An isoleucine on a strand of Alba, a DNA/RNA-binding protein from Sulfolobales, marks the site where both helices of a 71-residue minibinder meet their target. Every structure and outcome here is computed, not measured.

Target sequence: MDKKPNEVLVSMKNVEDYALEVITLLNQGAQEVDIKGVGRDIGKAVDVFNMIKDKLGNGVELGSVSIGSESRDKKRLSFILLRVKKVY

Starting binder: SLEELKRKVRAARAKAIPLINKIKRVVEKLEEAGGDSEELDKEFDEVAPQLRVAAREFERAQEELAAYEAS

The predicted pose of the binder on its target:
């Protein structure tokens, strides 16, 4: 049983590139994929989720959402974790 | 009933979506301001707990549906 999460950490690639990565993982058998955005990349992570929903419609849905923050080097780092799951 | 639980899950998901998009808007404003705006940090702190509550409600609704389907 594979316990390692399918997680895509959003960074420098384009929104479309991340959406393709997630869709590819789902097509390869993953039942769910986590999209994580940290700090300034939170908005991009939301864009990736919305693009996947636009492309796949009723074939996917939001499985969960988490938002948090942590301190690192005297700075507050916020994050969002968005789970996309297959409907089927 | 199964349909009531499915409707509850859909409603909870629908409540979370606008809050997710509101968080996106707050972060975009913070990035435009260079990430140091006290007012944007306050707006983030006001929205984030709302999203956490909606996320818990969504998780709970999904657990309730899963328990019903398993029974």
């Amino acid at each position: 049983m594979d316990k390692k999460p399918n997680e895509v950490l959003v960074s420098m690639k384009n929104v479309e590139d991340y959406a393709l990565e997630v869709i590819t993982l789902l097509n390869q058998g993953a039942q769910e994929v986590d999209i994580k955005g940290v700090g300034r990349d939170i908005g991009k992570a939301v864009d990736v989720f919305n693009m996947i929903k636009d492309k796949l419609g009723n074939g996917v849905e939001l499985g969960s959402v988490s938002i948090g923050s942590e301190s690192r080097d005297k700075k507050r780092l916020s994050f969002i974790l968005l789970r996309v799951k297959k409907v089927y | 009933s199964l349909e009531e639980l499915k409707r509850k899950v859909r409603a909870a998901r629908a409540k979370a979506i606008p809050l997710i998009n509101k968080i996106k808007r707050v972060v975009e404003k913070l990035e435009e301001a260079g990430g140091d705006s006290e007012e944007l940090d306050k707006e983030f702190d006001e929205v984030a707990p709302q999203l956490r509550v909606a996320a818990r409600e969504f998780e709970r609704a999904q657990e309730e549906l899963a328990a019903y389907e398993a029974s």

That isoleucine is the target's Ile67. Each candidate makes swaps in the current lead, the best binder so far, and is compared with it.

## Candidate 1

How is Ile17→Lys + Phe58→Ser expected to compare with the start? Both original residues touch target Leu62, and Phe58 also covers Gly63 and Ser64.

Prediction: Likely impaired, so the start stays. Neither replacement keeps a steady contact, and binder Arg13 and Ile20 stop packing against target Leu62. Polar side chains probably suit this hydrophobic patch poorly.

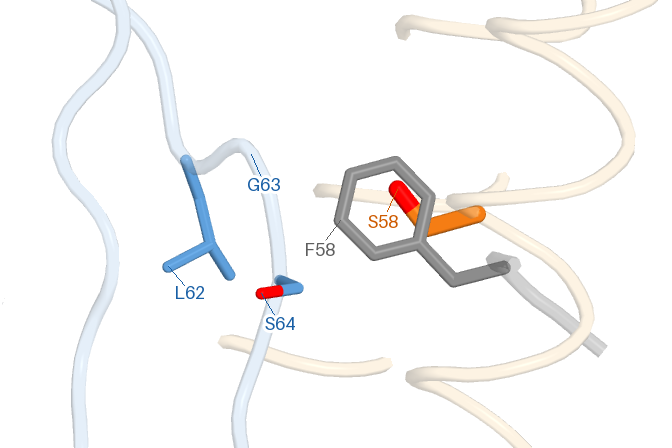
Phe58→Ser near target Leu62, Gly63 and Ser64, with the old side chain gray, the new one orange and target residues blue. The close-ups each come from a single predicted structure, whose polar contacts are dashed; the description keeps to bonds found in a majority of the models.

## Candidate 2

What is the likely effect of Val27→Ile + Glu31→Asp + Arg52→Pro? Val27 touches target Arg40 and Ile42, Glu31 grazes Arg40, and Arg52 lies against Ile67, hydrogen-bonding to its backbone.

Prediction: Likely a large loss in binding; nothing is kept. Ile27 retains both contacts, Asp31 has no steady partner, and Pro52 touches target Ile67 without the hydrogen bond. Proline, which disrupts helices, is the main suspect, though it is not tested alone.

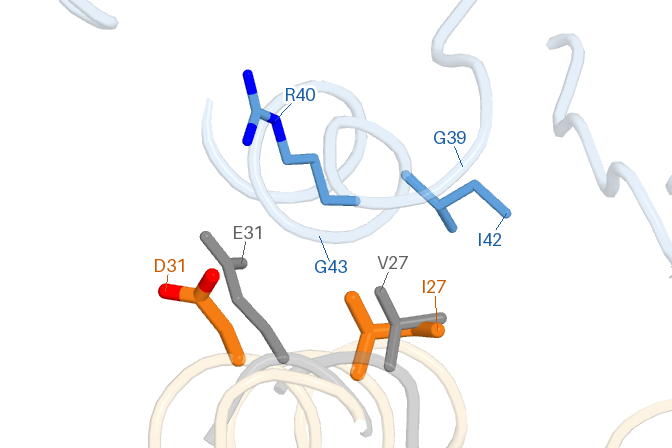
Val27→Ile + Glu31→Asp near target Arg40 and Ile42.

## Candidate 3

Up, down or flat: where does binding go after Pro18→Ala, at a first-helix position with no lasting target contact?

Prediction: Up, making this the current lead. Ala18 has no steady partner either, so contacts do not explain the gain. Removing proline may stabilize the helix.

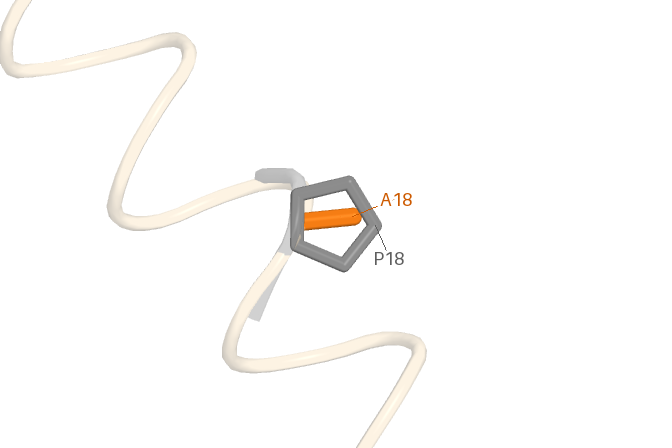
Pro18→Ala, with no target residue close enough to show.

## Candidate 4

Does binding go down with Ile17→Leu + Glu28→Asp? Ile17 rests on target Leu62, while Glu28 sits near the similarly charged target Asp47.

Prediction: No, it goes up, and both swaps carry forward. Leu17 reaches target Phe49 as well as Leu62, while Asp28 only brushes Gly43. Broader hydrophobic packing, reduced repulsion or both could be responsible.

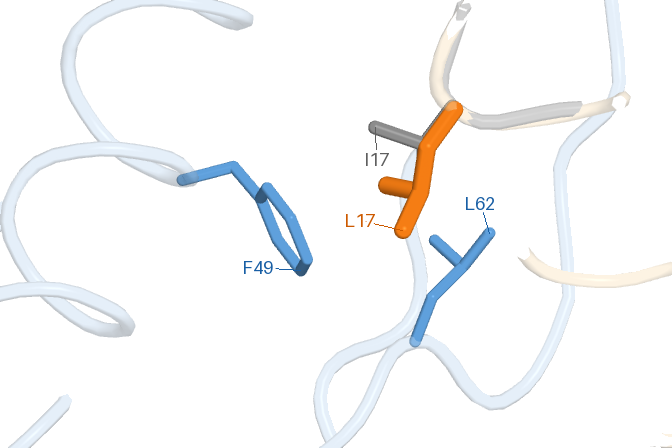
Ile17→Leu beside target Phe49 and Leu62.

## Candidate 5

Is Ala14→Asn worth making? Ala14, in the first helix, has no consistent target contact.

Prediction: Not for binding; no change is expected, and the lead stands. Asn14 finds no partner. Neighboring binder Arg13 loses its packing on target Glu61 and its hydrogen bond to Leu62, apparently at little cost.

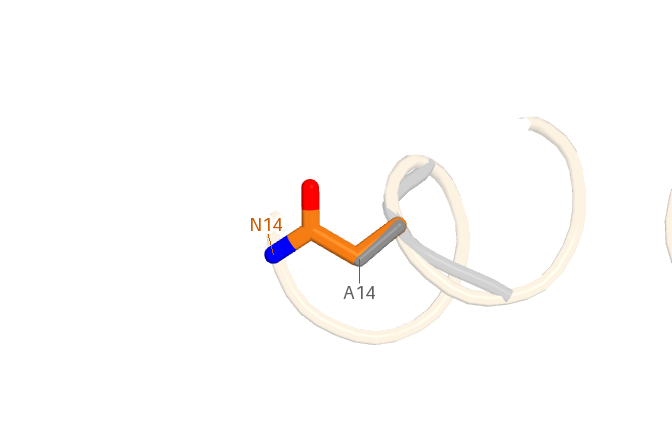
Ala14→Asn, with no target residue in range.

## Candidate 6

How should Ile23→Gln + Gln62→Tyr fare against the current lead? Ile23 leans on target Ile67, and binder Gln62 hydrogen-bonds to the backbone of target Gly63.

Prediction: Likely severely impaired, so both are dropped. Gln23 only skims target Ile67, and Tyr62 trades the hydrogen bond for a glancing contact with Lys85. Either the weakened hydrophobic packing or the missing bond could matter.

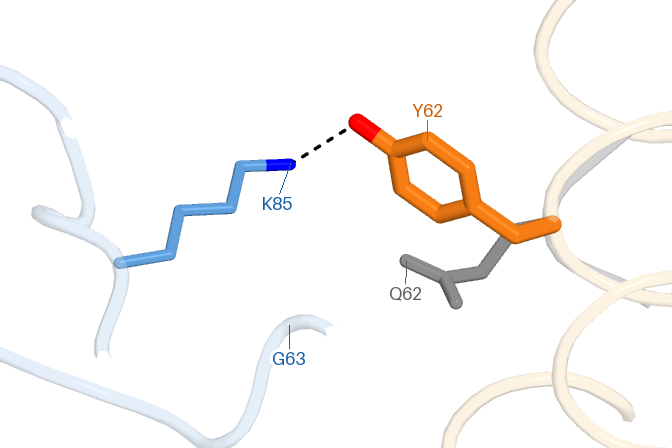
Gln62→Tyr near target Gly63 and Lys85.

## Candidate 7

What is Ile20→Phe + Val27→Thr + Arg52→Val likely to do? Ile20 nestles among target Val46, Leu62, Val65 and Leu82, Val27 meets Ile42, and Arg52 both touches and hydrogen-bonds to Ile67.

Prediction: Likely a large loss, leaving the lead unchanged. The binder cannot be placed reliably, so its new contacts are unknown. Phenylalanine may overcrowd the hydrophobic cluster, though threonine's polarity and valine's weak helix preference could contribute.

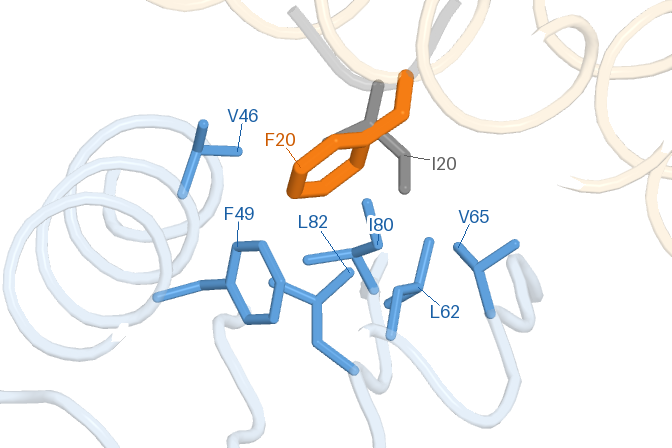
Ile20→Phe among target Val46, Leu62, Val65 and Leu82.

## Candidate 8

Is binding up, down or flat after Lys42→Arg? This second-helix lysine does not steadily engage the target.

Prediction: Flat, so lysine stays. Arginine preserves the charge and likewise lacks a partner, which probably explains the indifference.

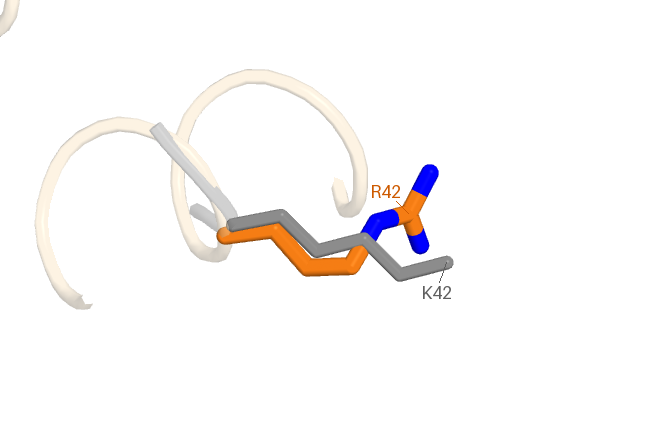
Lys42→Arg, with no target residue near enough to draw.

## Candidate 9

Does Arg13→Lys lower binding? Arg13 lies across target Glu61 and Leu62, forming a salt bridge to the former and a hydrogen bond to the latter's backbone, near the positive Lys85.

Prediction: No, it holds steady, and the lead keeps arginine. Lys13 retains only the salt bridge, suggesting that a positive charge does much of the work here.

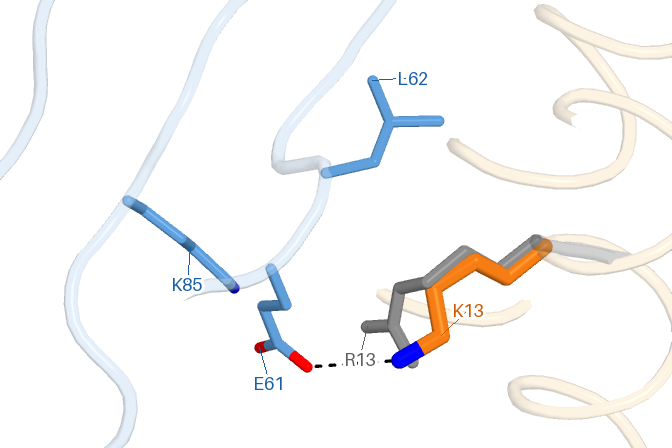
Arg13→Lys near target Glu61, Leu62 and Lys85.

## Candidate 10

Is Arg52→Gln worthwhile? From the second helix, Arg52 presses on target Ile67 and hydrogen-bonds to its backbone.

Prediction: Not for binding; no change is expected, and the swap is set aside. Gln52 makes both interactions, so the charge appears dispensable.

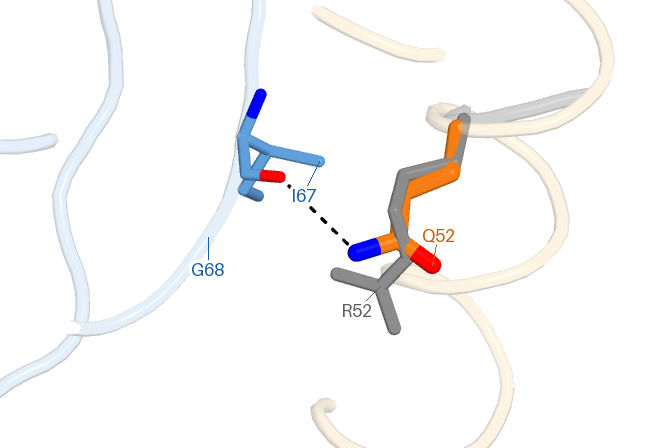
Arg52→Gln beside target Ile67 and Gly68.

## Candidate 11

What outcome is expected for Val27→Ala + Arg52→Gln? Val27 sits against target Ile42, while Arg52 supplies packing and a hydrogen bond at Ile67.

Prediction: Likely comparable to the current lead, which remains. Gln52 again preserves its contacts, while Ala27 merely grazes target Gly43. Binder Phe44 now reaches target Ile42, perhaps compensating for the smaller side chain.

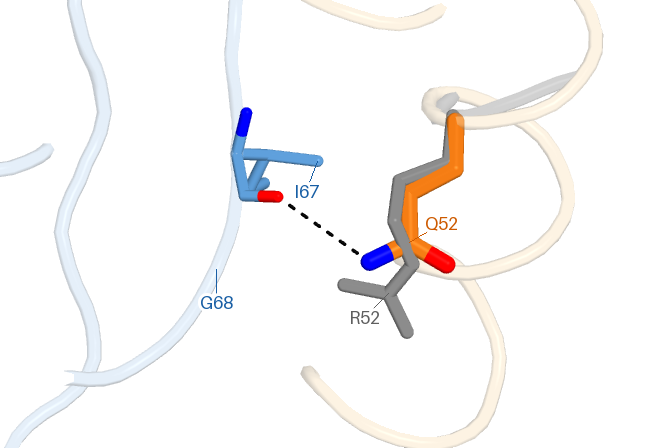
Arg52→Gln with target Ile67 and Gly68.

## Candidate 12

What is the likely effect of Phe58→Leu? The ring spans the target strand at Leu62, Gly63 and Ser64.

Prediction: Likely no real change; phenylalanine stays. Leu58 touches only target Leu62, and binder Gln62 gains a hydrogen bond to target Lys85. A smaller hydrophobic side chain seems sufficient.

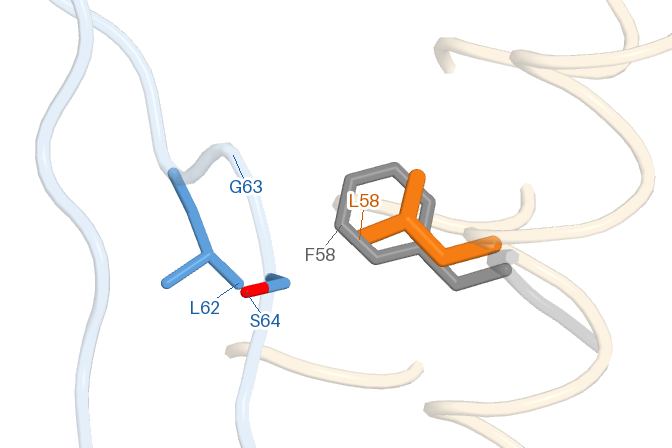
Phe58→Leu beside target Leu62, Gly63 and Ser64.

## Candidate 13

Up, down or flat after Leu17→Ile + Glu31→Asp + Glu59→Lys? Leu17 contacts target Phe49 and Leu62, Glu31 rests on Arg40, and Glu59 has no regular partner.

Prediction: Flat, and none is adopted. Ile17 loses target Phe49, Asp31 adds a salt bridge to Arg40, and Lys59 stays unengaged. The loss and gain may cancel, or each may be small.

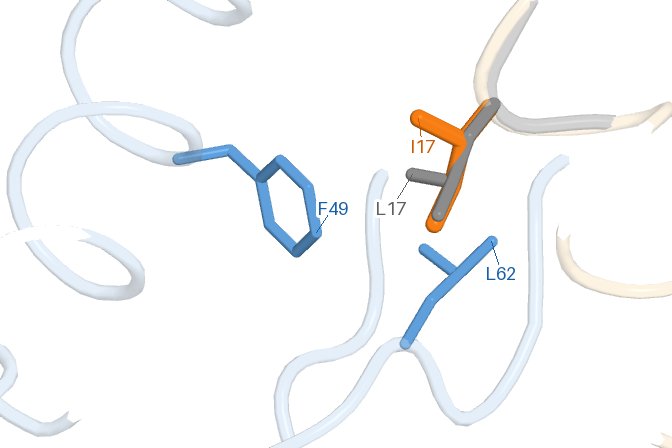
Leu17→Ile near target Phe49 and Leu62.

## Candidate 14

Does binding fall with Lys24→Tyr? Lys24 lies along Val46 and Asp47 on the target helix, forming a salt bridge with the aspartate.

Prediction: Yes, it drops, so lysine stays. Tyr24 touches target Gly43, Val46 and Asp47 and hydrogen-bonds to Asp47. These neutral contacts apparently cannot replace the charge pair.

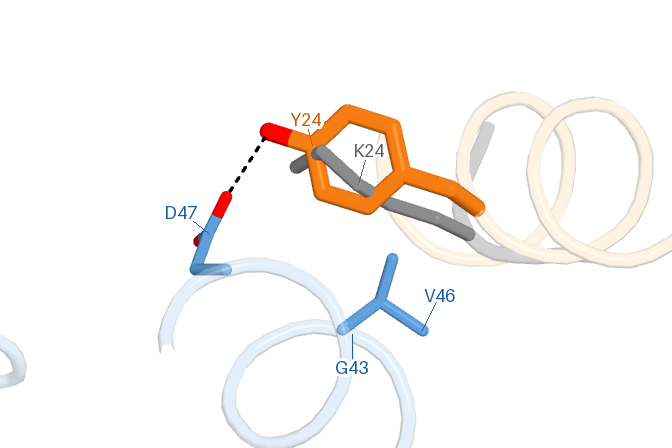
Lys24→Tyr against target Gly43, Val46 and Asp47.

## Candidate 15

Is Ile23→Val + Glu31→Val + Ser37→Asp worth making? Ile23 touches target Ile67, Glu31 touches Arg40, and Ser37, early in the second helix, has no stable contact.

Prediction: Probably, yes. A gain is expected, and this becomes the current lead. Both valines keep their predecessors' contacts, and Asp37 forms a salt bridge with target Arg40, which also hydrogen-bonds to the backbone of binder Gly35. Engaging that arginine plausibly helps, though no swap is isolated.

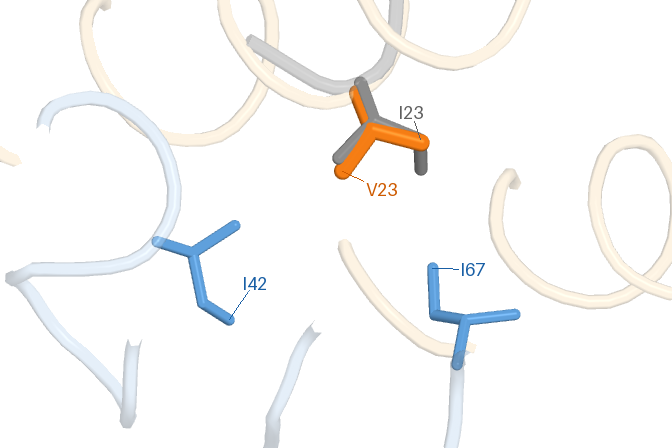
Ile23→Val near target Ile42 and Ile67.

## Candidate 16

How is Arg13→Tyr + Asp41→Ser expected to compare with the current lead? Arg13 pairs with target Glu61 and contacts Leu62; Asp41 forms a salt bridge with target Arg76 and a hydrogen bond with Ser78.

Prediction: Likely impaired, so neither is kept. Tyr13 only rests on target Leu62, and Ser41 hydrogen-bonds to the backbone of Arg76. Losing both salt bridges is a plausible cause, alongside reduced packing by binder Leu17, Ile20 and Val23.

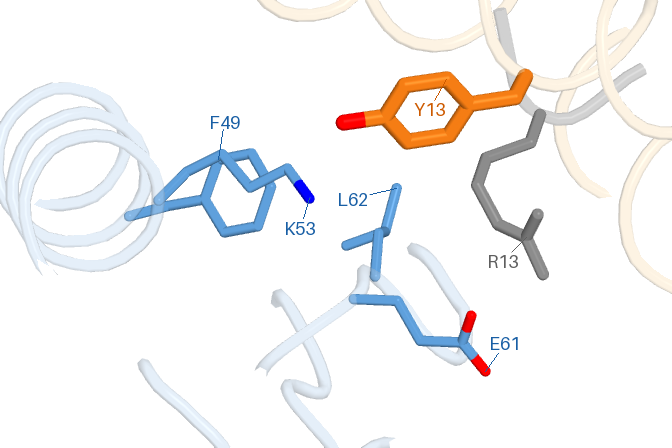
Arg13→Tyr near target Phe49, Lys53, Glu61 and Leu62.

## What Alba wants from a binder

Candidate 15 is the overall best, carrying Pro18→Ala + Ile17→Leu + Glu28→Asp + Ile23→Val + Glu31→Val + Ser37→Asp. It is predicted to bind far better than the start, with a confidently modelled interface.

Final binder: SLEELKRKVRAARAKALALINKVKRVVDKLVEAGGDDEELDKEFDEVAPQLRVAAREFERAQEELAAYEAS

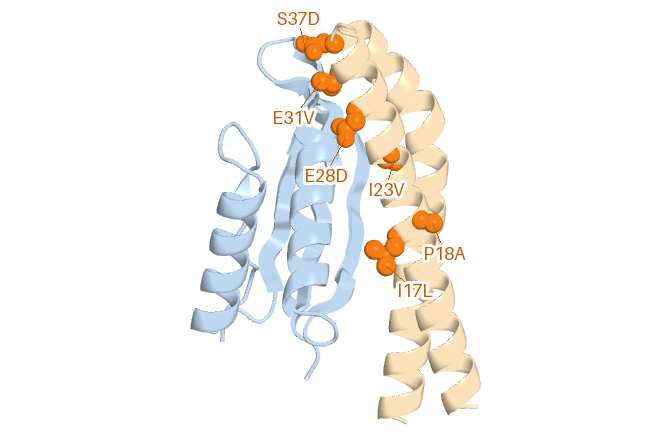
The final complex, with the target pale blue, the binder pale orange and side chains that differ from the start as orange spheres.

The predictions favor a hydrophobic center. Binder Leu17, Ile20 and Phe58 surround target Leu62, while binder Val23, Phe44, Ala48 and Leu51 gather around target Ile67, although the last three are never varied. Leucine also serves at position 58, and either arginine or glutamine at 52 supplies the hydrogen bond to the target backbone.

Around that center, they favor complementary charges: binder Lys24 against target Asp47, arginine or lysine at 13 against target Glu61, and aspartates at 37 and 41 against target Arg40 and Arg76. Lys24 has the most direct support, while the evidence for the aspartates comes from combined swaps.

The predictions disfavor proline within the helices and tyrosine at 24. Less certainly, because these swaps come in groups, they also argue against polar side chains at 17, 23 and 58 and aromatic rings at 13, 20 and 62.